# Shaping a nanobody against an acyl carrier protein

The target is an acyl carrier protein from Paenibacillaceae, or possibly one domain of it. Such proteins are small helical bundles that ferry acyl chains between enzymes.

Target sequence: MNDVKQVIREVLQELAAGIETNELSDDTLLADLGIDSIKYVELLVQIEEKCNIIFDESDLGVESLRNFGDLAALVNKSIVSGQVN

The binder is a 120-residue nanobody, whose binding loops are CDR1, CDR2 and CDR3.

Starting sequence: QVQLQESGGGLVQPGGSLRLSCTASESILRLIEVGWYRQISGKERELVARIITVFDTIDYSDSVKGRFTITRDNTKNTVYLQMNSLKRGDTAVYYCNALRFRRRSDLNIWGQGTQVTVSS

The two are predicted to dock like this:
Amino acid sequence: MNDVKQVIREVLQELAAGIETNELSDDTLLADLGIDSIKYVELLVQIEEKCNIIFDESDLGVESLRNFGDLAALVNKSIVSGQVN
Amino acid sequence: QVQLQESGGGLVQPGGSLRLSCTASESILRLIEVGWYRQISGKERELVARIITVFDTIDYSDSVKGRFTITRDNTKNTVYLQMNSLKRGDTAVYYCNALRFRRRSDLNIWGQGTQVTVSS
């Protein structure tokens, strides 16, 4: 079940018209989405809101978060951590 | 809270070089972007150069391309601006800037600024 990936696609569609969100693969680099730094921050904020999570800033570094799959994994991690904690 | 400490400004002749340093109080790999802006007297603050860390890209303003180089040393949490072939028009206060993720609060962090004066 890929509900997390669908949430990310919906947010991206709202932030950056012209992105073909149905064509995103796990390997698609975030750098290739054509969004600037401010839209990237907004992407993360909107994901937090829709998923009712809070990202740990230590997980947002470039070494941890390069592509669409990494972002989906981070969101899943944050959901699990939020439920346990 | 991230703090930025600048150094390296000063007086230099036209055609000379300076290297500015900006050290962050936390890992620069966790910042969304980090870089340099400047304020030329009587003008608005403008981008000079920045590293967009999450995308591993670098932006330069057109006025400094080919003359200025931004680099980083992740082990020292420091970003450098190498300024070569300085012109009188480069005289400005140079500010280190970082963009960090924080839910809905202050996204931009600024250093105190360092004066660069290009004069013969």
């Amino acid at each position: 079940m890929n509900d997390v990936k669908q949430v990310i696609r919906e947010v991206l569609q709202e932030l950056a018209a012209g992105i073909e969100t149905n064509e995103l693969s796990d390997d698609t680099l975030l750098a290739d989405l054509g969004i600037d730094s401010i839209k990237y921050v907004e992407l993360l904020v909107q994901i937090e809101e829709k998923c009712n999570i809070i990202f740990d800033e230590s997980d947002l570094g470039v070494e941890s978060l390069r592509n669409f799959g990494d972002l989906a994994a981070l969101v899943n991690k944050s959901i699990v951590s939020g439920q346990v904690n | 809270q991230v703090q930025l400490q600048e150094s390296g400004g000063g007086l230099v002749q036209p055609g000379g070089s300076l290297r500015l340093s900006c050290t962050a109080s936390e890992s620069i790999l966790r910042l969304i972007e980090v870089g340099w802006y400047r304020q030329i007297s009587g003008k608005e603050r403008e981008l000079v150069a920045r590293i967009i860390t999450v995308f591993d890209t670098i932006d330069y303003s057109d006025s400094v391309k080919g003359r200025f180089t931004i680099t980083r040393d992740n082990t020292k949490n420091t970003v450098y601006l190498q300024m070569n072939s300085l012109k009188r028009g480069d005289t400005a206060v140079y500010y280190c800037n970082a963009l960090r993720f924080r839910r809905r609060s202050d996204l931009n962090i600024w250093g105190q600024g360092t004066q660069v004066t290009v004069s013969s």

The site on the target runs from Leu30 and Ala31, through a loop containing Ile35 and Asp36, and along the helix from Ser37 to Glu49. It continues through the loops and short helix between Asn52 and Glu63.

Numbering is sequential along each chain, without an antibody numbering scheme. All structures and binding outcomes here are computed, and none has been measured. Each variant is built on and compared with the template, the best design so far, initially the starting sequence.

## I52N, R102K and L107R

Binder Ile52 in CDR2 grazes target Ser37, while Arg102 and Leu107 in CDR3 brush Glu57 and Val41. What happens when I52N, R102K and L107R alter these marginal contacts?

Result: The variant ranks lower, and no reliable binding pose emerges. Such light contacts do not explain the loss, and no single change can be blamed.

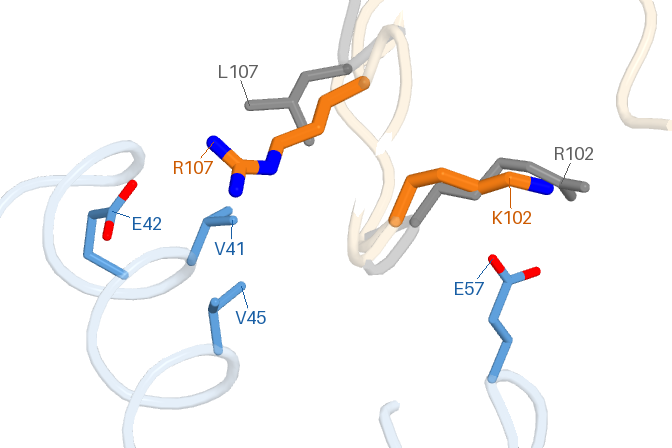
L107R and R102K near target Val41, Glu42, Val45 and Glu57, with old side chains gray, new ones orange and target residues blue. Only one of the repeated predictions is pictured each time, with dashes for its possible hydrogen bonds; the text goes by what most predictions agree on, which may be fewer bonds.

## F55L, F101G and L107R

Binder Phe55 in CDR2 rests on target Leu30, Ala31, Ile35 and Tyr40. Binder Phe101 in CDR3 meets target Val41, Leu44, Val45, Glu48, Phe55 and Leu60. How do F55L and F101G fare together with L107R, beside target Val41?

Result: The combination is expected to hurt binding, and its placement is uncertain. Removing both rings plausibly costs hydrophobic packing, though their shares cannot be separated here.

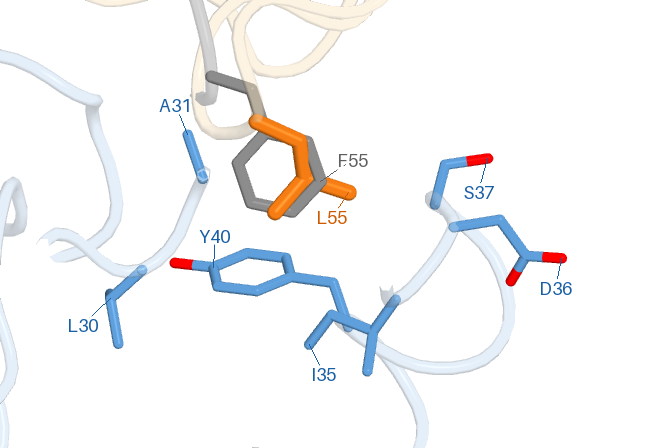
F55L beside target Leu30, Ala31, Ile35 and Tyr40.

## L99P

Binder Leu99, early in CDR3, lies against target Ile38. What does proline do here?

Result: L99P is computed to be unfavorable, with no trustworthy pose. Proline restricts the backbone and lacks an amide hydrogen, so it may distort the loop as well as shorten the side chain.

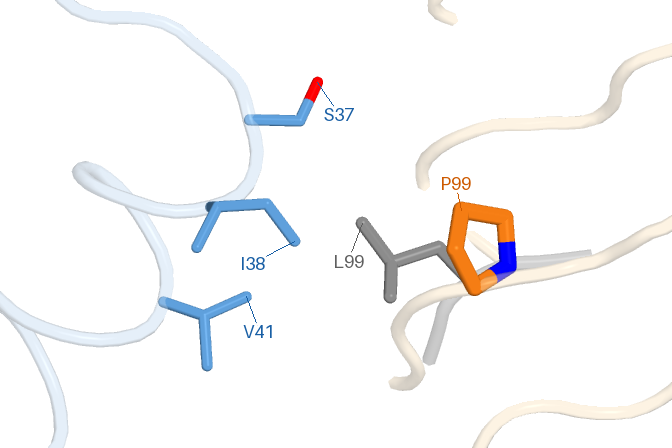
L99P laid onto the template's pose, near target Ser37, Ile38 and Val41.

## I52M, L99H and R103T

Binder Ile52 skims target Ser37, Leu99 contacts Ile38, and Arg103 in CDR3 leans on Glu48 and Ile54. How does the interface respond to I52M, L99H and R103T?

Result: This variant ranks lower and cannot be placed with confidence. Histidine is more polar than leucine and threonine lacks arginine's reach, but neither is tested alone.

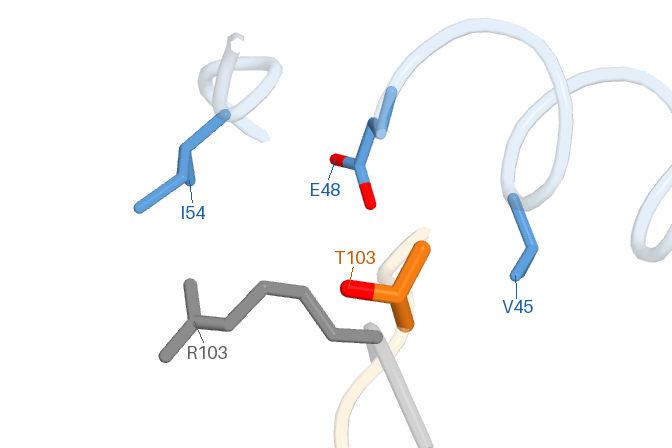
R103T laid onto the template's pose, near target Val45, Glu48 and Ile54.

## E33F, L99I and R102W

Binder Glu33 in CDR1 packs and hydrogen-bonds with target Ser37, Leu99 meets Ile38, and Arg102 just reaches Glu57. What comes of the more hydrophobic set E33F, L99I and R102W?

Result: These changes are expected to hurt, and the pose is unresolved. Phenylalanine cannot make glutamate's hydrogen bond, which is one possible cause among several.

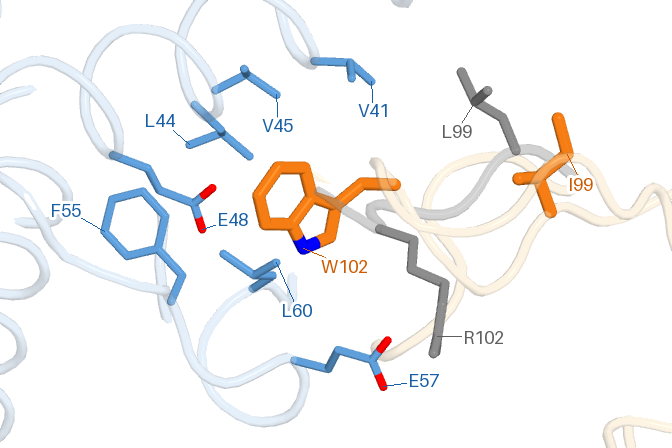
R102W and L99I, with target Val41, Leu44, Val45, Glu48 and Glu57.

## F55L

Binder Phe55 covers target Leu30, Ala31, Ile35 and Tyr40. What does F55L do by itself?

Result: The change is computed to be unfavorable, leaving no dependable pose. Leucine is hydrophobic too, so the patch probably responds to the ring's size or flat shape.

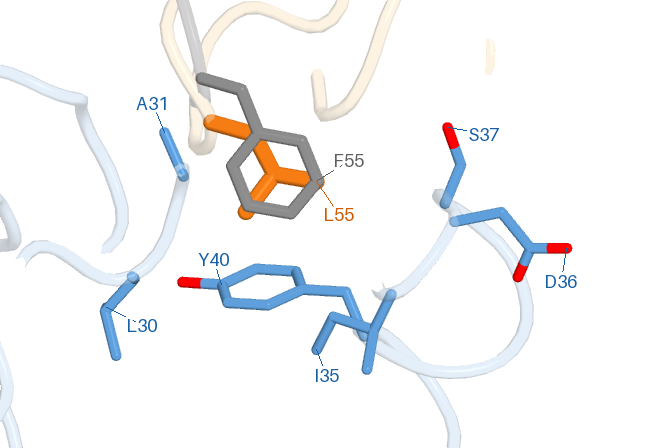
F55L alone, facing target Leu30, Ala31, Ile35 and Tyr40.

## F55I

Isoleucine branches closer to the backbone than leucine. How does it compare with binder Phe55 against target Leu30, Ala31, Ile35 and Tyr40?

Result: F55I ranks lower, again without a settled pose. Neither aliphatic shape appears to stand in for the ring.

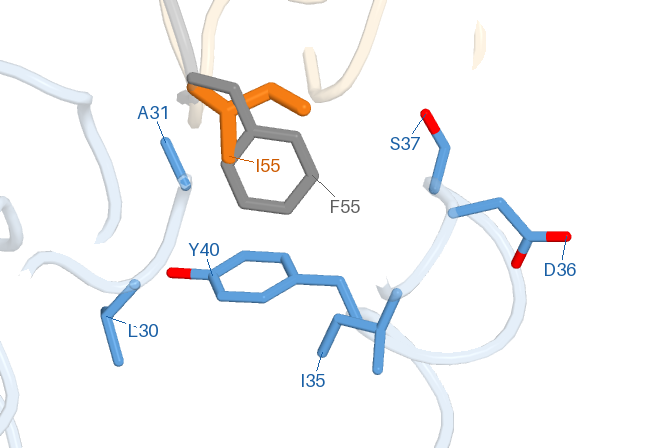
F55I near target Leu30, Ala31, Ile35 and Tyr40.

## F101Y

Binder Phe101 sits among target Val41, Leu44, Val45, Phe55 and Leu60, with Glu48 alongside. What does adding a hydroxyl do?

Result: F101Y is expected to help greatly, and this variant becomes the template. Tyr101 keeps the packing, except with target Phe55, and hydrogen-bonds to Glu48 and the backbone of Val45. Elsewhere, binder Leu29 gains contact with target Val62, binder Phe55 with Asp36, and the backbone of binder Arg104 bonds to Glu48. Tyrosine likely suits a hydrophobic pocket with polar partners at its rim.

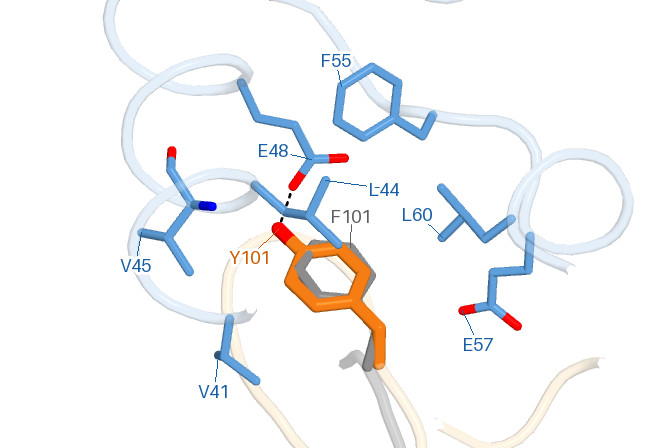
F101Y among target Val41, Leu44, Val45, Glu48, Phe55 and Leu60.

## I32R

In the new template, binder Ile32 in CDR1 only grazes target Ser37 and Val41. What if it becomes a long, charged arginine?

Result: I32R ranks far lower, and no credible pose is found. The slight contacts do not account for so large a drop. Arginine may crowd the target helix or disturb the binder's own packing.

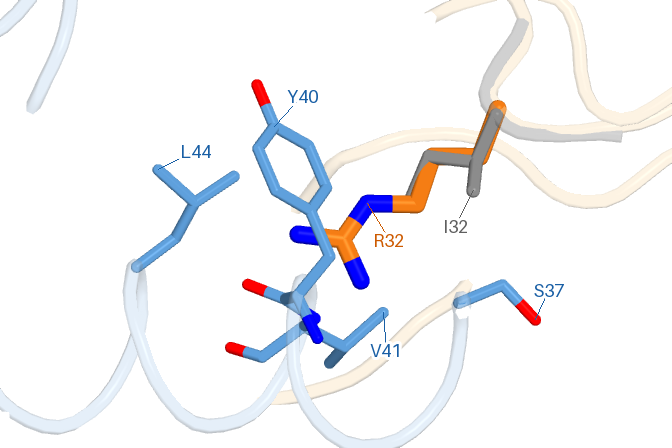
I32R laid onto the template's pose, near target Ser37, Tyr40, Val41 and Leu44.

## R104Y

Binder Arg104 in CDR3 lies along target Glu48 and Glu49. It hydrogen-bonds to Asn52 and the backbones of Glu48 and Ile53, and its own backbone also bonds to Glu48. How does tyrosine fare here?

Result: R104Y is expected to hurt. Tyr104 makes no lasting target contact, and binder Asp106 leaves Val41, although binder Arg103 gains packing and a salt bridge with Glu48. This acidic end of the helix probably prefers arginine's positive charge and hydrogen-bond donors.

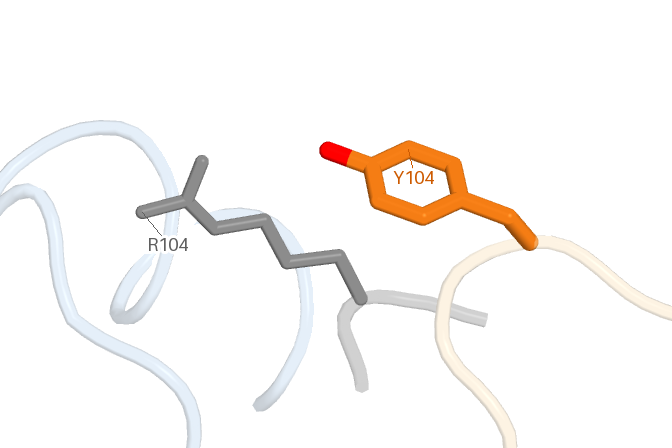
R104Y with the template laid onto the new pose, and no target residue close enough to draw.

## T53I, I58T and S105G

In CDR2, binder Thr53 brushes target Val62, and Ile58 has no consistent contact. In CDR3, Ser105 skims target Val41 and Val45. What do T53I, I58T and S105G do together?

Result: The trio is computed to be favorable, and all three changes enter the template. Contacts at these positions stay as they were. Binder Glu33 even loses packing with target Ser37, and Arg104 its bond to Asn52. The contacts do not explain the gain, and no one change can be credited.

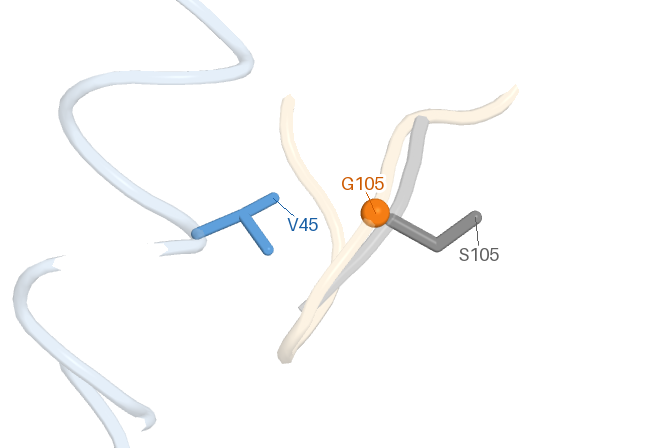
S105G beside target Val45.

## F55Y

Binder Phe55 now contacts target Leu30, Ala31, Ile35, Asp36 and Tyr40. What does a hydroxyl do on this ring?

Result: F55Y ranks lower. Tyr55 bonds to the backbone of target Ile35 but gives up packing with Asp36. Binder Leu29 also loses target Glu63, and Tyr101 loses its bond to Val45. The new bond may not repay the cost of fitting a polar group here.

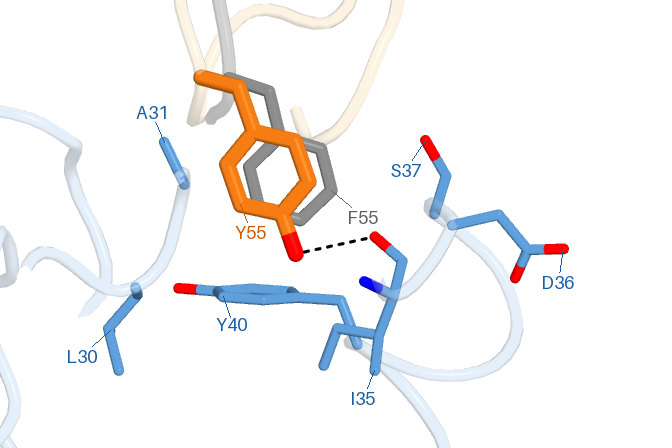
F55Y against target Leu30, Ala31, Ile35, Asp36 and Tyr40.

## E33T

Binder Glu33 hydrogen-bonds to target Ser37. How does threonine, also polar but shorter, compare?

Result: E33T is computed to be unfavorable. Thr33 makes only a glancing contact with Ser37, probably lacking the reach to bond. Binder Ile52 gains packing with Ser37, and Arg102 packs and forms a salt bridge with target Glu57, but these do not compensate.

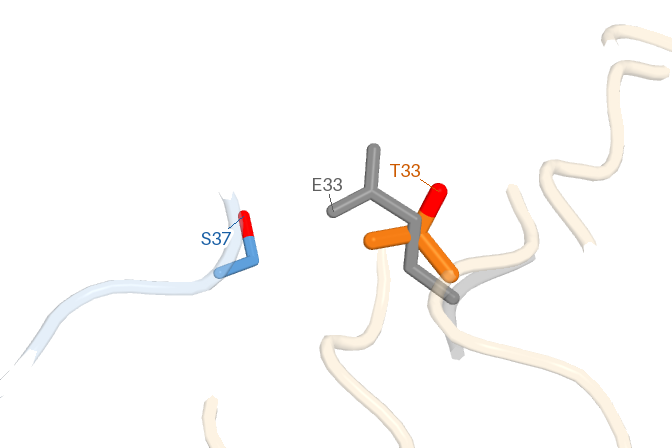
E33T next to target Ser37.

## F55A

Binder Phe55 spans target Leu30, Ala31, Ile35, Asp36 and Tyr40. What happens when only a methyl group remains?

Result: F55A is expected to hurt severely. Ala55 retains just a faint contact with Ala31, suggesting that the ring's packing is a major support of the interface.

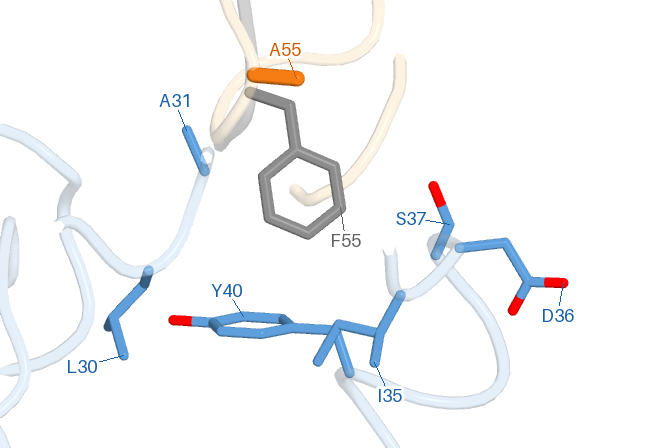
F55A opposite target Leu30, Ala31, Ile35, Asp36 and Tyr40.

## D106G

Binder Asp106 in CDR3 presses against target Val41. What follows from removing its side chain?

Result: D106G ranks higher and is carried into the template. Gly106 hardly reaches Val41, but binder Ile32 now packs against target Tyr40, and Arg104 forms a salt bridge with Glu48. A carboxylate is probably a poor neighbor for valine on an acidic target, and glycine may also let the loop settle.

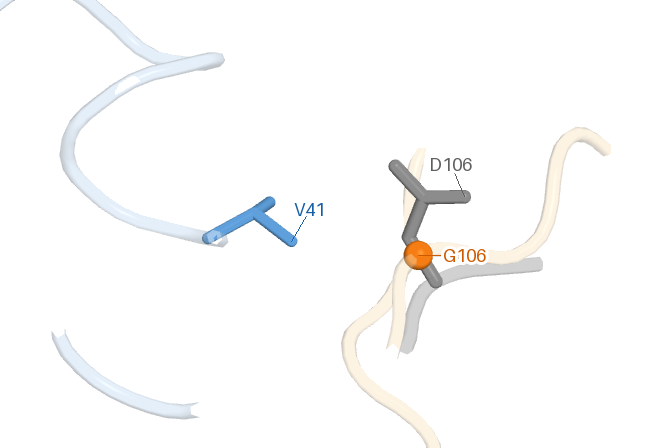
D106G beside target Val41.

## F55Y with Gly106 present

Binder Phe55 still meets target Leu30, Ala31, Ile35, Asp36 and Tyr40. How does F55Y fare in the updated template?

Result: It is again computed to be unfavorable. Tyr55 once more trades Asp36 packing for a bond to the Ile35 backbone. This time nothing is lost elsewhere, which points to a local preference for phenylalanine.

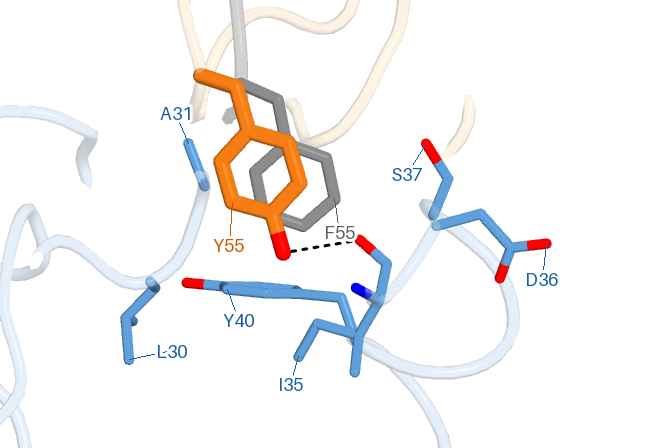
F55Y in the Gly106 template, near target Leu30, Ala31, Ile35, Asp36 and Tyr40.

## G105L

Binder Gly105 lies just within reach of target Val41 and Val45. What does a leucine do beside these valines?

Result: G105L ranks about the same, and the template keeps glycine. Leu105 merely brushes Val45, while binder Arg104 gains packing with target Ile54 and loses its Glu48 salt bridge. The position seems tolerant, perhaps because it engages the target so little.

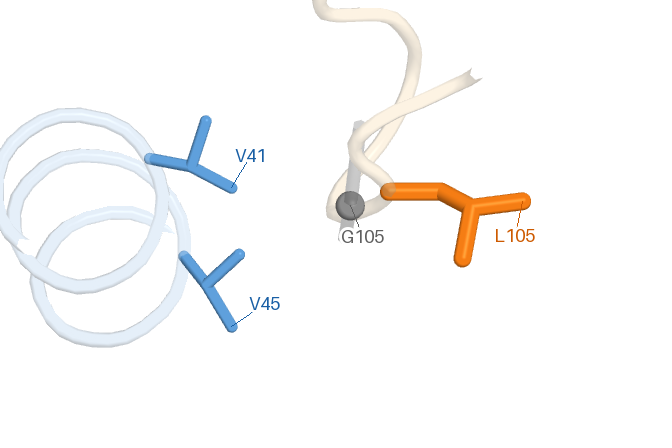
G105L near target Val41 and Val45.

## Y101K

Binder Tyr101 packs with target Val41, Leu44, Val45, Glu48 and Leu60, and hydrogen-bonds to Glu48 and the Val45 backbone. What if a positively charged lysine takes its place?

Result: Y101K ranks far lower. Lys101 forms a salt bridge with Glu48 and still touches Leu44, Val45 and Leu60, but loses Val41 and the bond to Val45. Binder Ile32 picks up Val41, while Arg104 loses its packing, backbone bond and salt bridge with Glu48. Lysine likely fills the pocket poorly and competes with Arg104 for that glutamate.

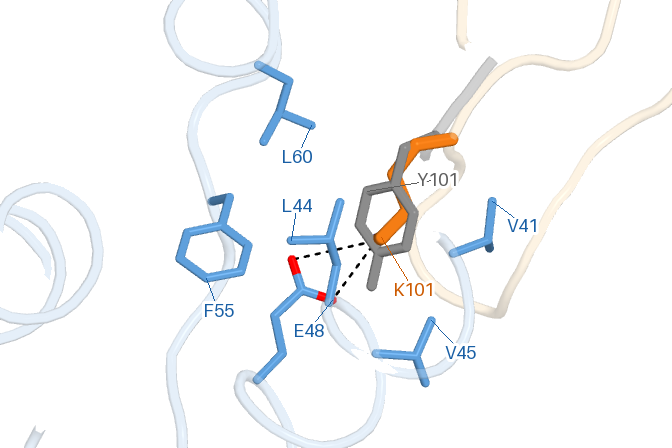
Y101K among target Val41, Leu44, Val45, Glu48, Phe55 and Leu60.

## The final design

The best design carries T53I, I58T, F101Y, S105G and D106G. It ranks far higher than the start, and its interface is predicted with confidence.

Final sequence: QVQLQESGGGLVQPGGSLRLSCTASESILRLIEVGWYRQISGKERELVARIIIVFDTTDYSDSVKGRFTITRDNTKNTVYLQMNSLKRGDTAVYYCNALRYRRRGGLNIWGQGTQVTVSS

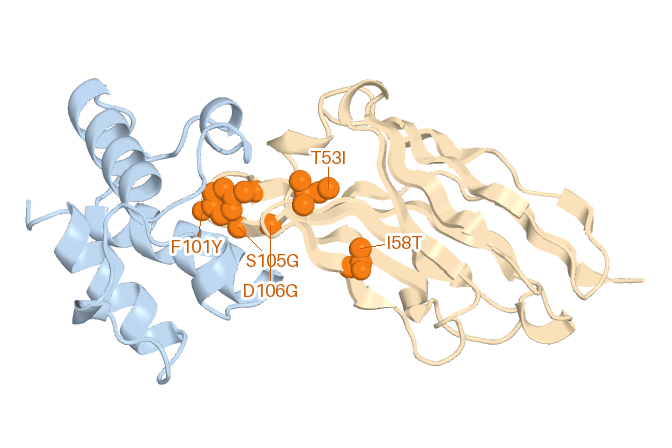
The final complex, with the target pale blue, the binder pale orange and side chains that differ from the start as orange spheres.

## What this target wants

The predictions favor two aromatic anchors. At binder position 55, phenylalanine covers the target patch around Leu30, Ile35 and Tyr40 and outranks leucine, isoleucine, alanine and tyrosine. At 101, tyrosine combines packing on target Val41, Leu44, Val45 and Leu60 with hydrogen bonds at the rim.

Around these anchors, they favor arginine at 104 for the target's acidic helix end, glutamate at 33 to reach Ser37, isoleucine at 32 beside Tyr40, and glycine over aspartate at 106. Binder Leu29 against target Val62 and Glu63, and the salt bridge from binder Arg100 to Glu57, also contribute contacts but are never varied.

The predictions argue against shrinking either anchor, placing proline at 99, or adding positive charge at 32 or 101 simply because the target is acidic. A new hydrogen bond or salt bridge is not enough by itself, and the favored designs preserve the packing around it.